The target is a rhodanese domain-containing protein from the chytrid fungus Batrachochytrium dendrobatidis, and the sequence used here may be a single domain of it. The binder is a 72-residue minibinder.

Target sequence: MSFLYAEQNELVCLLKDSSMKPGQDYMVIDVRSDDFAGGHIPGAKNIPSHQFLENLPLQVAQLKHIPKLYFHCALSQVRGPKCATRYMDALTACGEGSMQSVKVLRGGFGAWQENHKNDSDLTVDYDEKVWQLF

Starting binder: NREERIRRVAKKSAEFWARGAGLDEKEQRRIFKVLKRHFFKDLSLFERVEKLVDEGTEKSGKEAMELLAPVV

This is the structural model for those sequences.
């Protein structure tokens, strides 16, 4: 089953809803590695893509209980989509149903910070120097 | 001189990626900024991509994009 893209507002609504708990009702999987510095989405779990892909059965075991998963990387062009696709393939291989919603955040953190860098409910540890190098 | 080289290579790379992926100018600019960040941090990656961009063939452009896939 192929992943779908999520637009930023879907995740904004979850982050602003105090009844929705990261790690229980949804989870953001940030697969950046050495480019993680400079800010991230609150409550996100950072699992560098190489590490994520090394043991997909373990990732499924740890994440399958969460109804909504949102993968992303810096730009959501390669790493995020690859991890989401491989996770969904592993779910199928392990006999898990399609009960989880698995989506990729369009534009990654690169697009996210453009809109949400100044909102502490939506961005943590933001470093303008990382994103404003001209 | 190095900063100018990094900006040039990042710009060319972002143009190539965005064209191949069907991305608009705003997305291309975002890729440009991300690539500059990586090139300043990883000189080896920068120099490998610079060589391929300077070579200027279709094959070398595709190779450059393969080198950049892990950071996008």
């Amino acid at each position: 089953m192929s992943f779908l893209y999520a637009e930023q507002n879907e995740l904004v609504c979850l982050l602003k809803d105090s009844s929705m708990k990261p790690g229980q009702d949804y989870m953001v999987i940030d697969v950046r590695s050495d480019d993680f510095a400079g800010g991230h989405i609150p409550g996100a779990k950072n699992i560098p893509s190489h590490q994520f892909l090394e043991n997909l059965p373990l990732q499924v075991a740890q994440l399958k209980h969460i109804p909504k998963l949102y993968f992303h990387c810096a730009l959501s062009q390669v790493r995020g989509p690859k991890c989401a696709t491989r996770y969904m393939d592993a779910l199928t291989a392990c006999g898990e149903g399609s009960m989880q919603s698995v989506k990729v955040l369009r534009g990654g953190f690169g697009a996210w910070q453009e809109n949400h860098k100044n909102d502490s409910d939506l961005t943590v540890d933001y470093d303008e120097k990382v994103w404003q190098l001209f | 001189n190095r900063e100018e080289r990094i900006r040039r290579v990042a710009k060319k790379s972002a143009e190539f990626w965005a064209r191949g992926a069907g991305l608009d100018e705003k997305e291309q600019r975002r890729i440009f900024k991300v690539l500059k960040r990586h090139f300043f941090k990883d000189l080896s990656l920068f120099e490998r991509v610079e060589k391929l961009v300077d070579e200027g063939t279709e094959k070398s452009g595709k190779e450059a994009m393969e080198l950049l896939a892990p950071v996008v």

The site on the target includes the loop from Cys73 to Val78, the helical Arg79 just after it, and the acidic loop pair Asp34 and Asp35. Gly110, Ala111 and Glu114 lie along a helix, and Val130, Trp131, Leu133 and Phe134 form a hydrophobic tail. The binder approaches with its first and second helices and its C-terminal end.

All structures and binding effects described here are predicted by computation, not measured at the bench. Each design is built on the best one so far, the incumbent, and compared with it.

## Design 1: H38Q

Incorporating H38Q is predicted to leave affinity about where it is. His38, on the binder's second helix, rests against the target's Asp35, whereas glutamine only grazes Asp34 and Asp35. The ring's contact with this acidic loop seems to contribute little. The starting binder remains the incumbent.

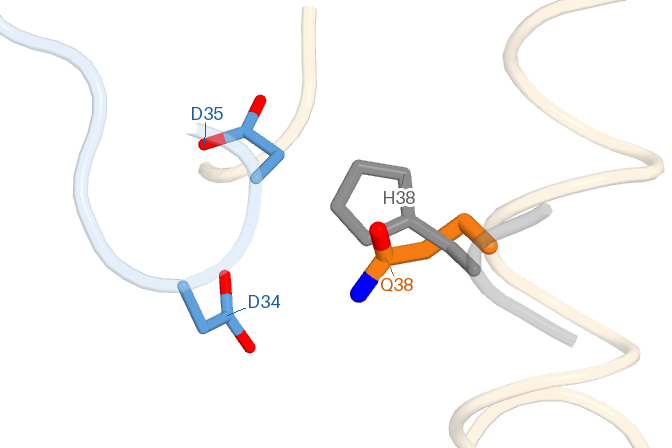
H38Q beside the target's Asp34 and Asp35, with the old side chain in gray, the new one in orange and target residues in blue. The close-ups each come from a single predicted structure, whose polar contacts are dashed; some don't hold up in repeat predictions, and the text doesn't count them.

## Design 2: V34H

The swap is V34H, and the binder's predicted hold on the target is tighter. Val34, on the binder's second helix, touches the target's Leu75. Histidine keeps that contact and also reaches Asp35, plausibly because its larger, polar ring suits a boundary between hydrophobic and acidic surface.

The binder's Arg37 shifts too, and may share in the gain. It leaves the target's Asp35, gives up hydrogen bonds to the backbone of Asp35 and Ala37, and settles against Trp131. This design becomes the incumbent.

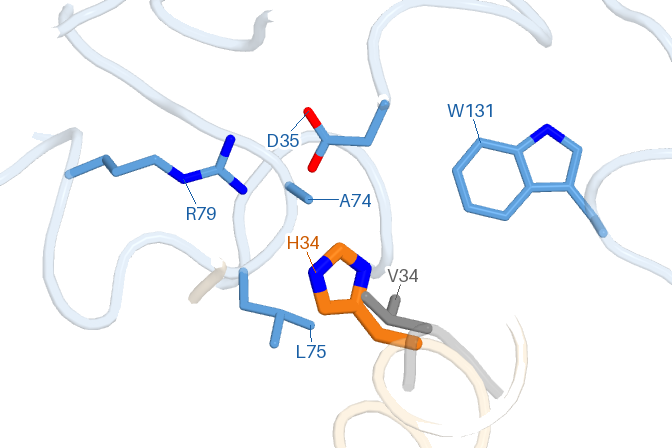
V34H with the target's Asp35, Ala74, Leu75, Arg79 and Trp131.

## Design 3: Q28A, I31Y and V71Y

For Q28A, I31Y and V71Y together, computed binding is steady. On the binder's second helix, position 28 makes no lasting target contact before or after, while Tyr31 keeps isoleucine's contact with the target's Leu75 and adds Gln77. On the fourth helix, Tyr71 retains valine's backbone hydrogen bond to the target's Arg79, but the binder's Ala69 loses touch with Val78. The tyrosines appear to be accommodated, though opposing effects could be cancelling. None of these swaps is kept.

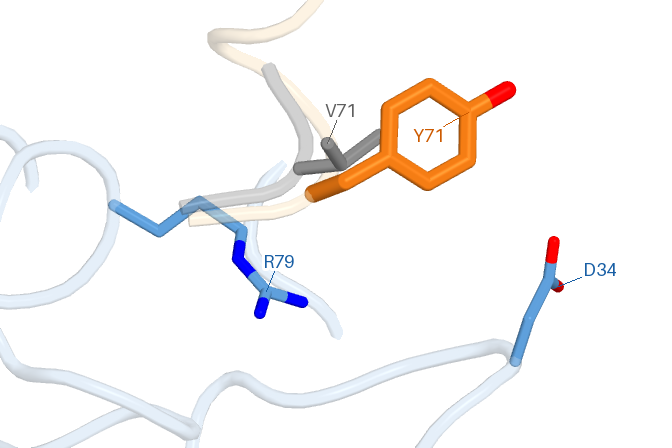
V71Y with the target's Asp34 and Arg79.

## Design 4: R7K

Were the binder to take on R7K, the expected result would be essentially no change in binding. Arg7, on its first helix, only brushes the target's Phe134, and lysine does the same. The swap preserves a long, positive side chain at the rim of the interface, so there is probably little to disturb. The incumbent stays.

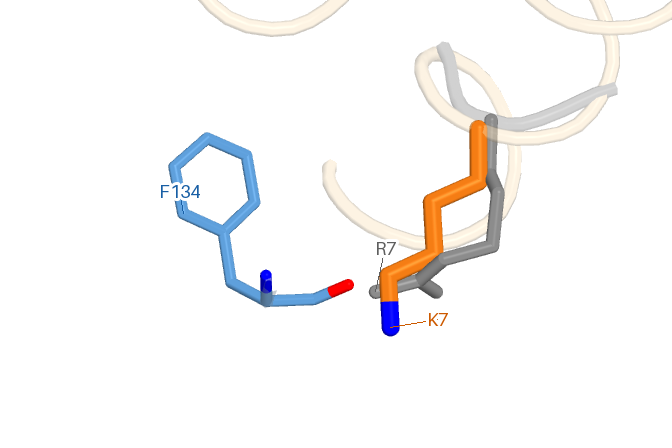
R7K near the target's Phe134.

## Design 5: W17Y

Incorporating W17Y is predicted to reduce affinity sharply. Trp17, on the binder's first helix, hydrogen-bonds to the target's Gln77 and lies against both Gln77 and Val78. Tyrosine loses the bond and retains only a glancing contact with Val78, which the binder's Ala69 also stops touching. The likely reason is that the indole combines a broad face with a well-placed NH donor, a geometry tyrosine's smaller ring and hydroxyl cannot copy. Trp17 stays.

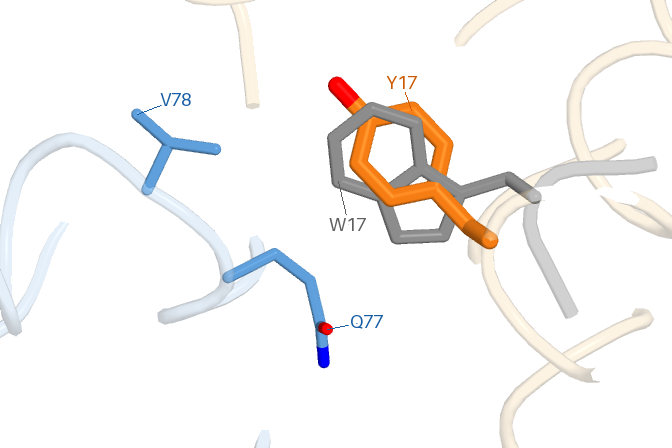
W17Y with the target's Gln77 and Val78.

## Design 6: V71Q

With V71Q, the modelled hold on the target is looser. This position on the binder's fourth helix hydrogen-bonds through its backbone to the target's Arg79 with either residue, so the contacts do not explain the loss. An amide may suit the local packing less well than a more hydrophobic side chain, which would fit the apparent tolerance of tyrosine in design 3. The swap is dropped.

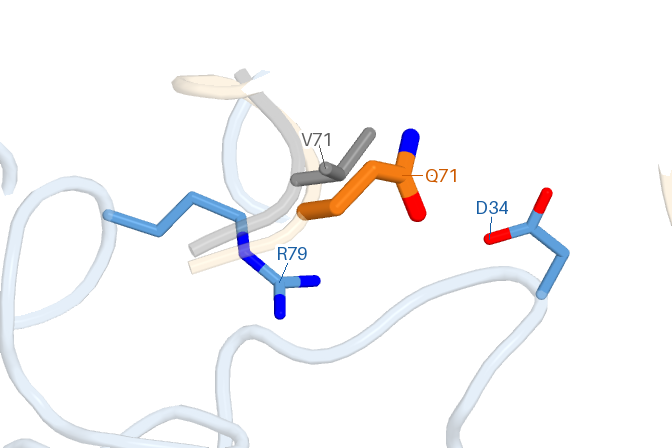
V71Q with the target's Asp34 and Arg79.

## Design 7: L23M

For L23M, predicted binding is lower. Leu23, in the loop between the binder's first two helices, just skims the target's Gln77, and methionine makes fuller contact with it. Closer contact is therefore no guarantee of a gain. One possibility is that branched leucine supports the loop better than flexible methionine does. The incumbent keeps Leu23.

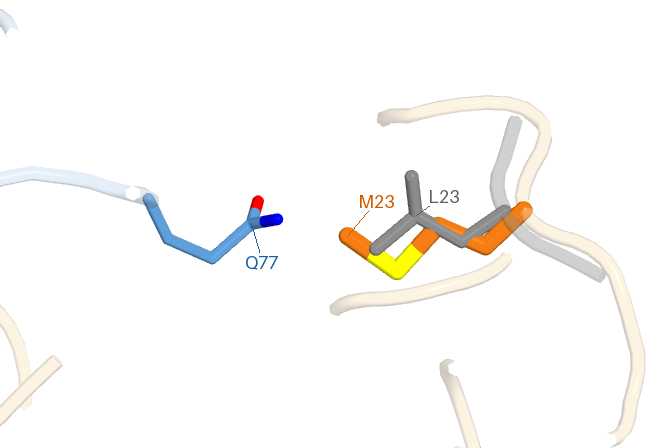
L23M beside the target's Gln77.

## Design 8: K33L

Were the binder to take on K33L, the predicted result would be an improvement in binding. Neither lysine nor leucine at this second-helix position holds a consistent target contact, so no direct interaction accounts for it. Leucine favors helices and removes a charge near the target's hydrophobic tail, and either property might help. This design becomes the incumbent, carrying V34H and K33L.

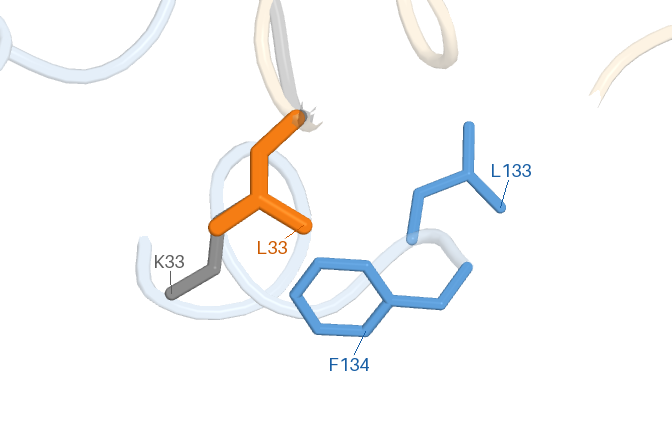
K33L with the target's Leu133 and Phe134.

## Design 9: H34L, K36M and R37V

Incorporating H34L, K36M and R37V, all on the binder's second helix, is expected to reduce affinity. Leu34 keeps the target's Leu75 but trades histidine's Asp35 contact for Phe134. Lys36 lies against Phe134, whereas methionine only grazes Leu133. Val37 touches Leu133 in place of arginine's contact with Trp131.

The effects spread along the interface. The binder's Arg30 moves off the target's Gly110 and onto Glu114 and Phe134. Its Val72 loses side-chain contact with Leu75, and a backbone hydrogen bond moves from Val78 to Leu75. Making this face more hydrophobic seems to reseat the binder, though no single swap can be blamed. All three are dropped.

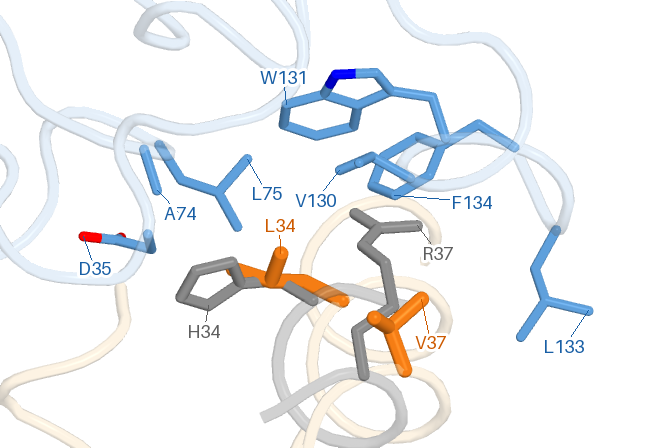
H34L and R37V with the target's Asp35, Leu75, Trp131, Leu133 and Phe134.

## Design 10: W17Y

The swap is again W17Y, now in a binder carrying Leu33, and the predicted hold is looser. This time tyrosine rests against the target's Gln77, but it lacks tryptophan's hydrogen bond to that residue and its contact with Val78. Losses in both backgrounds suggest that an aromatic ring alone is not enough here. Trp17 stays.

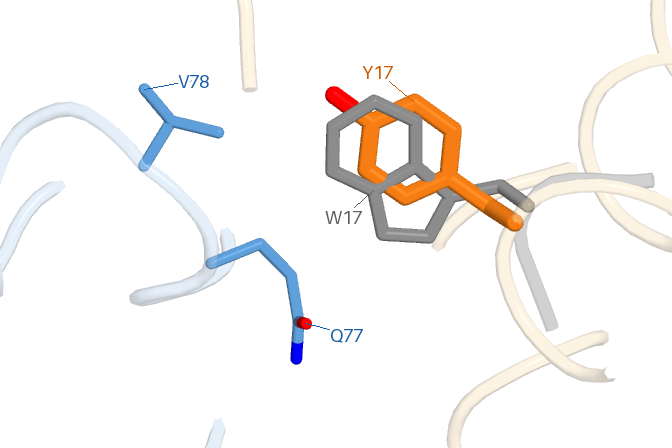
W17Y beside the target's Gln77 and Val78.

## Design 11: E3P, R30T and L33V

For E3P, R30T and L33V together, computed binding is much lower. On the binder's second helix, Arg30 lies across the target's Leu75, Gly110 and Ala111 and forms a salt bridge with Glu114. Threonine touches Gly110 and Glu114 and hydrogen-bonds to the latter, but gives up the charge pairing, Leu75 and Ala111. Val33 brushes the target's Trp131, and Pro3, on the first helix, loses glutamate's faint contact with Phe134.

Elsewhere, the binder's Lys36 leaves the target's Phe134, His34 gains Ala74, and Arg37 gains Val130 and a hydrogen bond to the backbone of Ala37. Losing arginine's reach and charge is a plausible cause of the drop, but proline and valine can also weaken helices, and the effects cannot be separated. The incumbent stays.

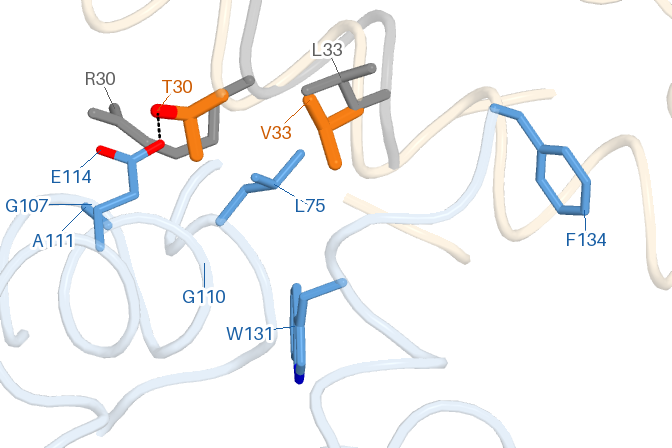
R30T and L33V with the target's Leu75, Gly110, Ala111, Glu114, Trp131 and Phe134.

## Design 12: V71N

Were the binder to take on V71N, the modelled result would be a loss of binding. The backbone hydrogen bond to the target's Arg79 survives, so the contacts again offer no explanation. Asparagine and glutamine now point the same way, suggesting that this position disfavors polar amides whatever their length. Val71 stays.

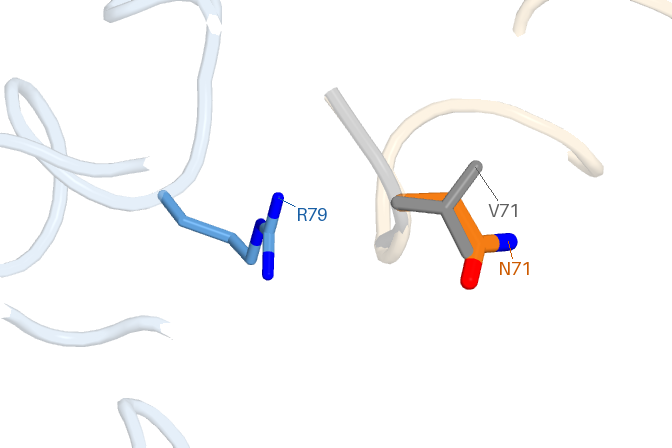
V71N beside the target's Arg79.

## Design 13: I31L, L68I and V72I

Incorporating I31L, L68I and V72I is predicted to boost affinity. The binder's Leu31 touches the target's Leu75 as isoleucine did, and position 68, on the fourth helix, stays clear of the target. At the binder's C-terminus, Ile72 keeps valine's contacts with Leu75, Gln77 and Val78, including backbone-to-backbone hydrogen bonds with the last two. The binder's Leu23 now rests against Gln77, while Trp17 packs less closely with that residue.

These conservative swaps may refine the fit around the target's Leu75 loop, but none can be credited alone. All three pass into the new incumbent.

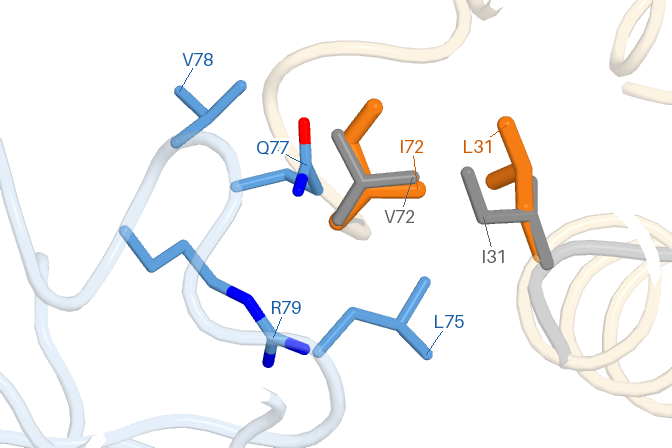
V72I and I31L with the target's Leu75, Gln77, Val78 and Arg79.

## Design 14: K41E

With K41E, the binder's expected hold on the target is looser. Lys41, on its second helix, hydrogen-bonds to the backbone of the target's Asp34. Glutamate loses that bond and only skims Phe134, and the binder's Arg37 comes away from Trp131. A carboxylate cannot replace lysine as a donor and is probably repelled by the target's Asp34 and Asp35. Lys41 stays.

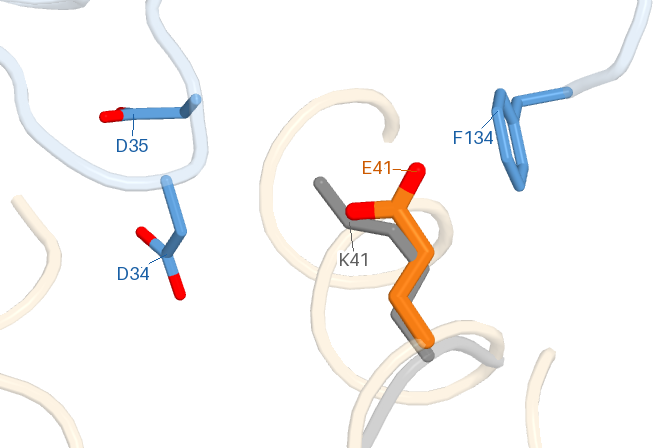
K41E with the target's Asp34, Asp35 and Phe134.

## Design 15: L31K

For L31K, predicted binding is far lower. Lysine keeps leucine's contact with the target's Leu75 and adds Gln77, and the binder's Pro70 gains a backbone hydrogen bond to Arg79. Those additions do not account for the drop. Isoleucine, leucine and tyrosine all appear workable here, so the likely cost is placing a charge against hydrophobic Leu75, where it would be partly shielded from water. Leu31 stays.

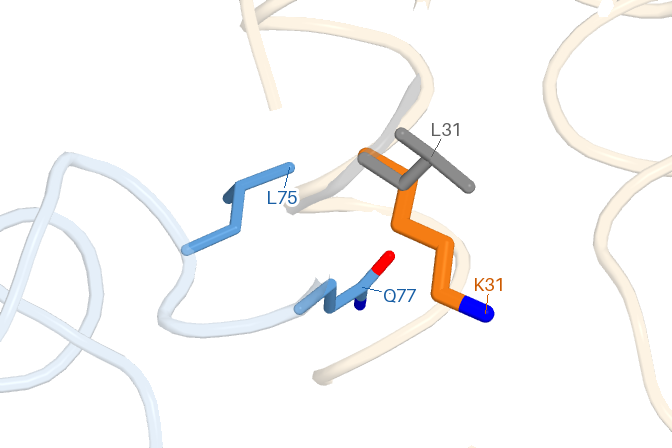
L31K with the target's Leu75 and Gln77.

## Design 16: P70R

Were the binder to take on P70R, the computed result would be little or no change in binding. Proline and arginine alike make only marginal contact with the target's Arg79 from this spot on the fourth helix. Such different residues faring similarly suggests an exposed, permissive position. The incumbent stays.

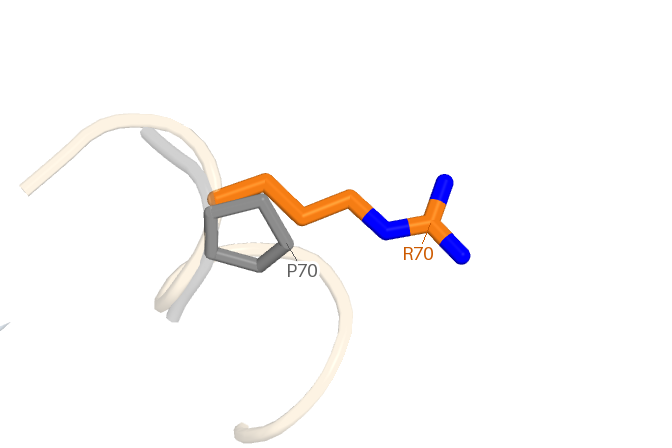
P70R, with no target residue close enough to be drawn.

## The resulting binder

The best overall is design 13, carrying I31L, K33L, V34H, L68I and V72I. It is predicted to bind far better than the starting binder, and its interface is modelled with confidence.

Final binder: NREERIRRVAKKSAEFWARGAGLDEKEQRRLFLHLKRHFFKDLSLFERVEKLVDEGTEKSGKEAMELIAPVI

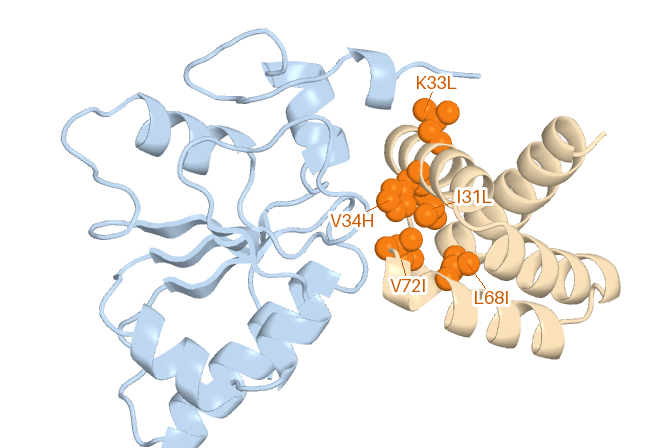
The whole final complex, with the target in pale blue, the binder in pale orange and the side chains that differ from the start as orange spheres.

## What this target wants

The predictions favor a close, largely hydrophobic fit around the target's loop from Leu75 to Val78. The binder's Trp17 supplies a broad ring against Val78 and a hydrogen bond to Gln77. Position 31 suits an uncharged, hydrophobic residue such as leucine against Leu75. Ile72 meets the loop with both side chain and backbone, supported by Leu23, Ala69 and the backbone bond from Val71 to the target's Arg79.

Near the target's acidic residues, the predictions favor polar or positive partners: His34 spanning Leu75 and Asp35, Lys41 donating to the Asp34 backbone, and Arg30 pairing with Glu114, although Arg30 is never changed alone. Along the target's tail, the final model places the binder's Leu33 against Leu133, Arg37 against Trp131, and Lys36 and Phe40 against Phe134. Leucine is favored over lysine at position 33.

Binder positions 7, 38 and 70 appear to tolerate the swaps tried. The predictions weigh most heavily against lysine at 31, tyrosine at 17 and the combination of E3P, R30T and L33V. They also disfavor glutamate at 41, amides at 71, methionine at 23, and making positions 34, 36 and 37 hydrophobic all at once.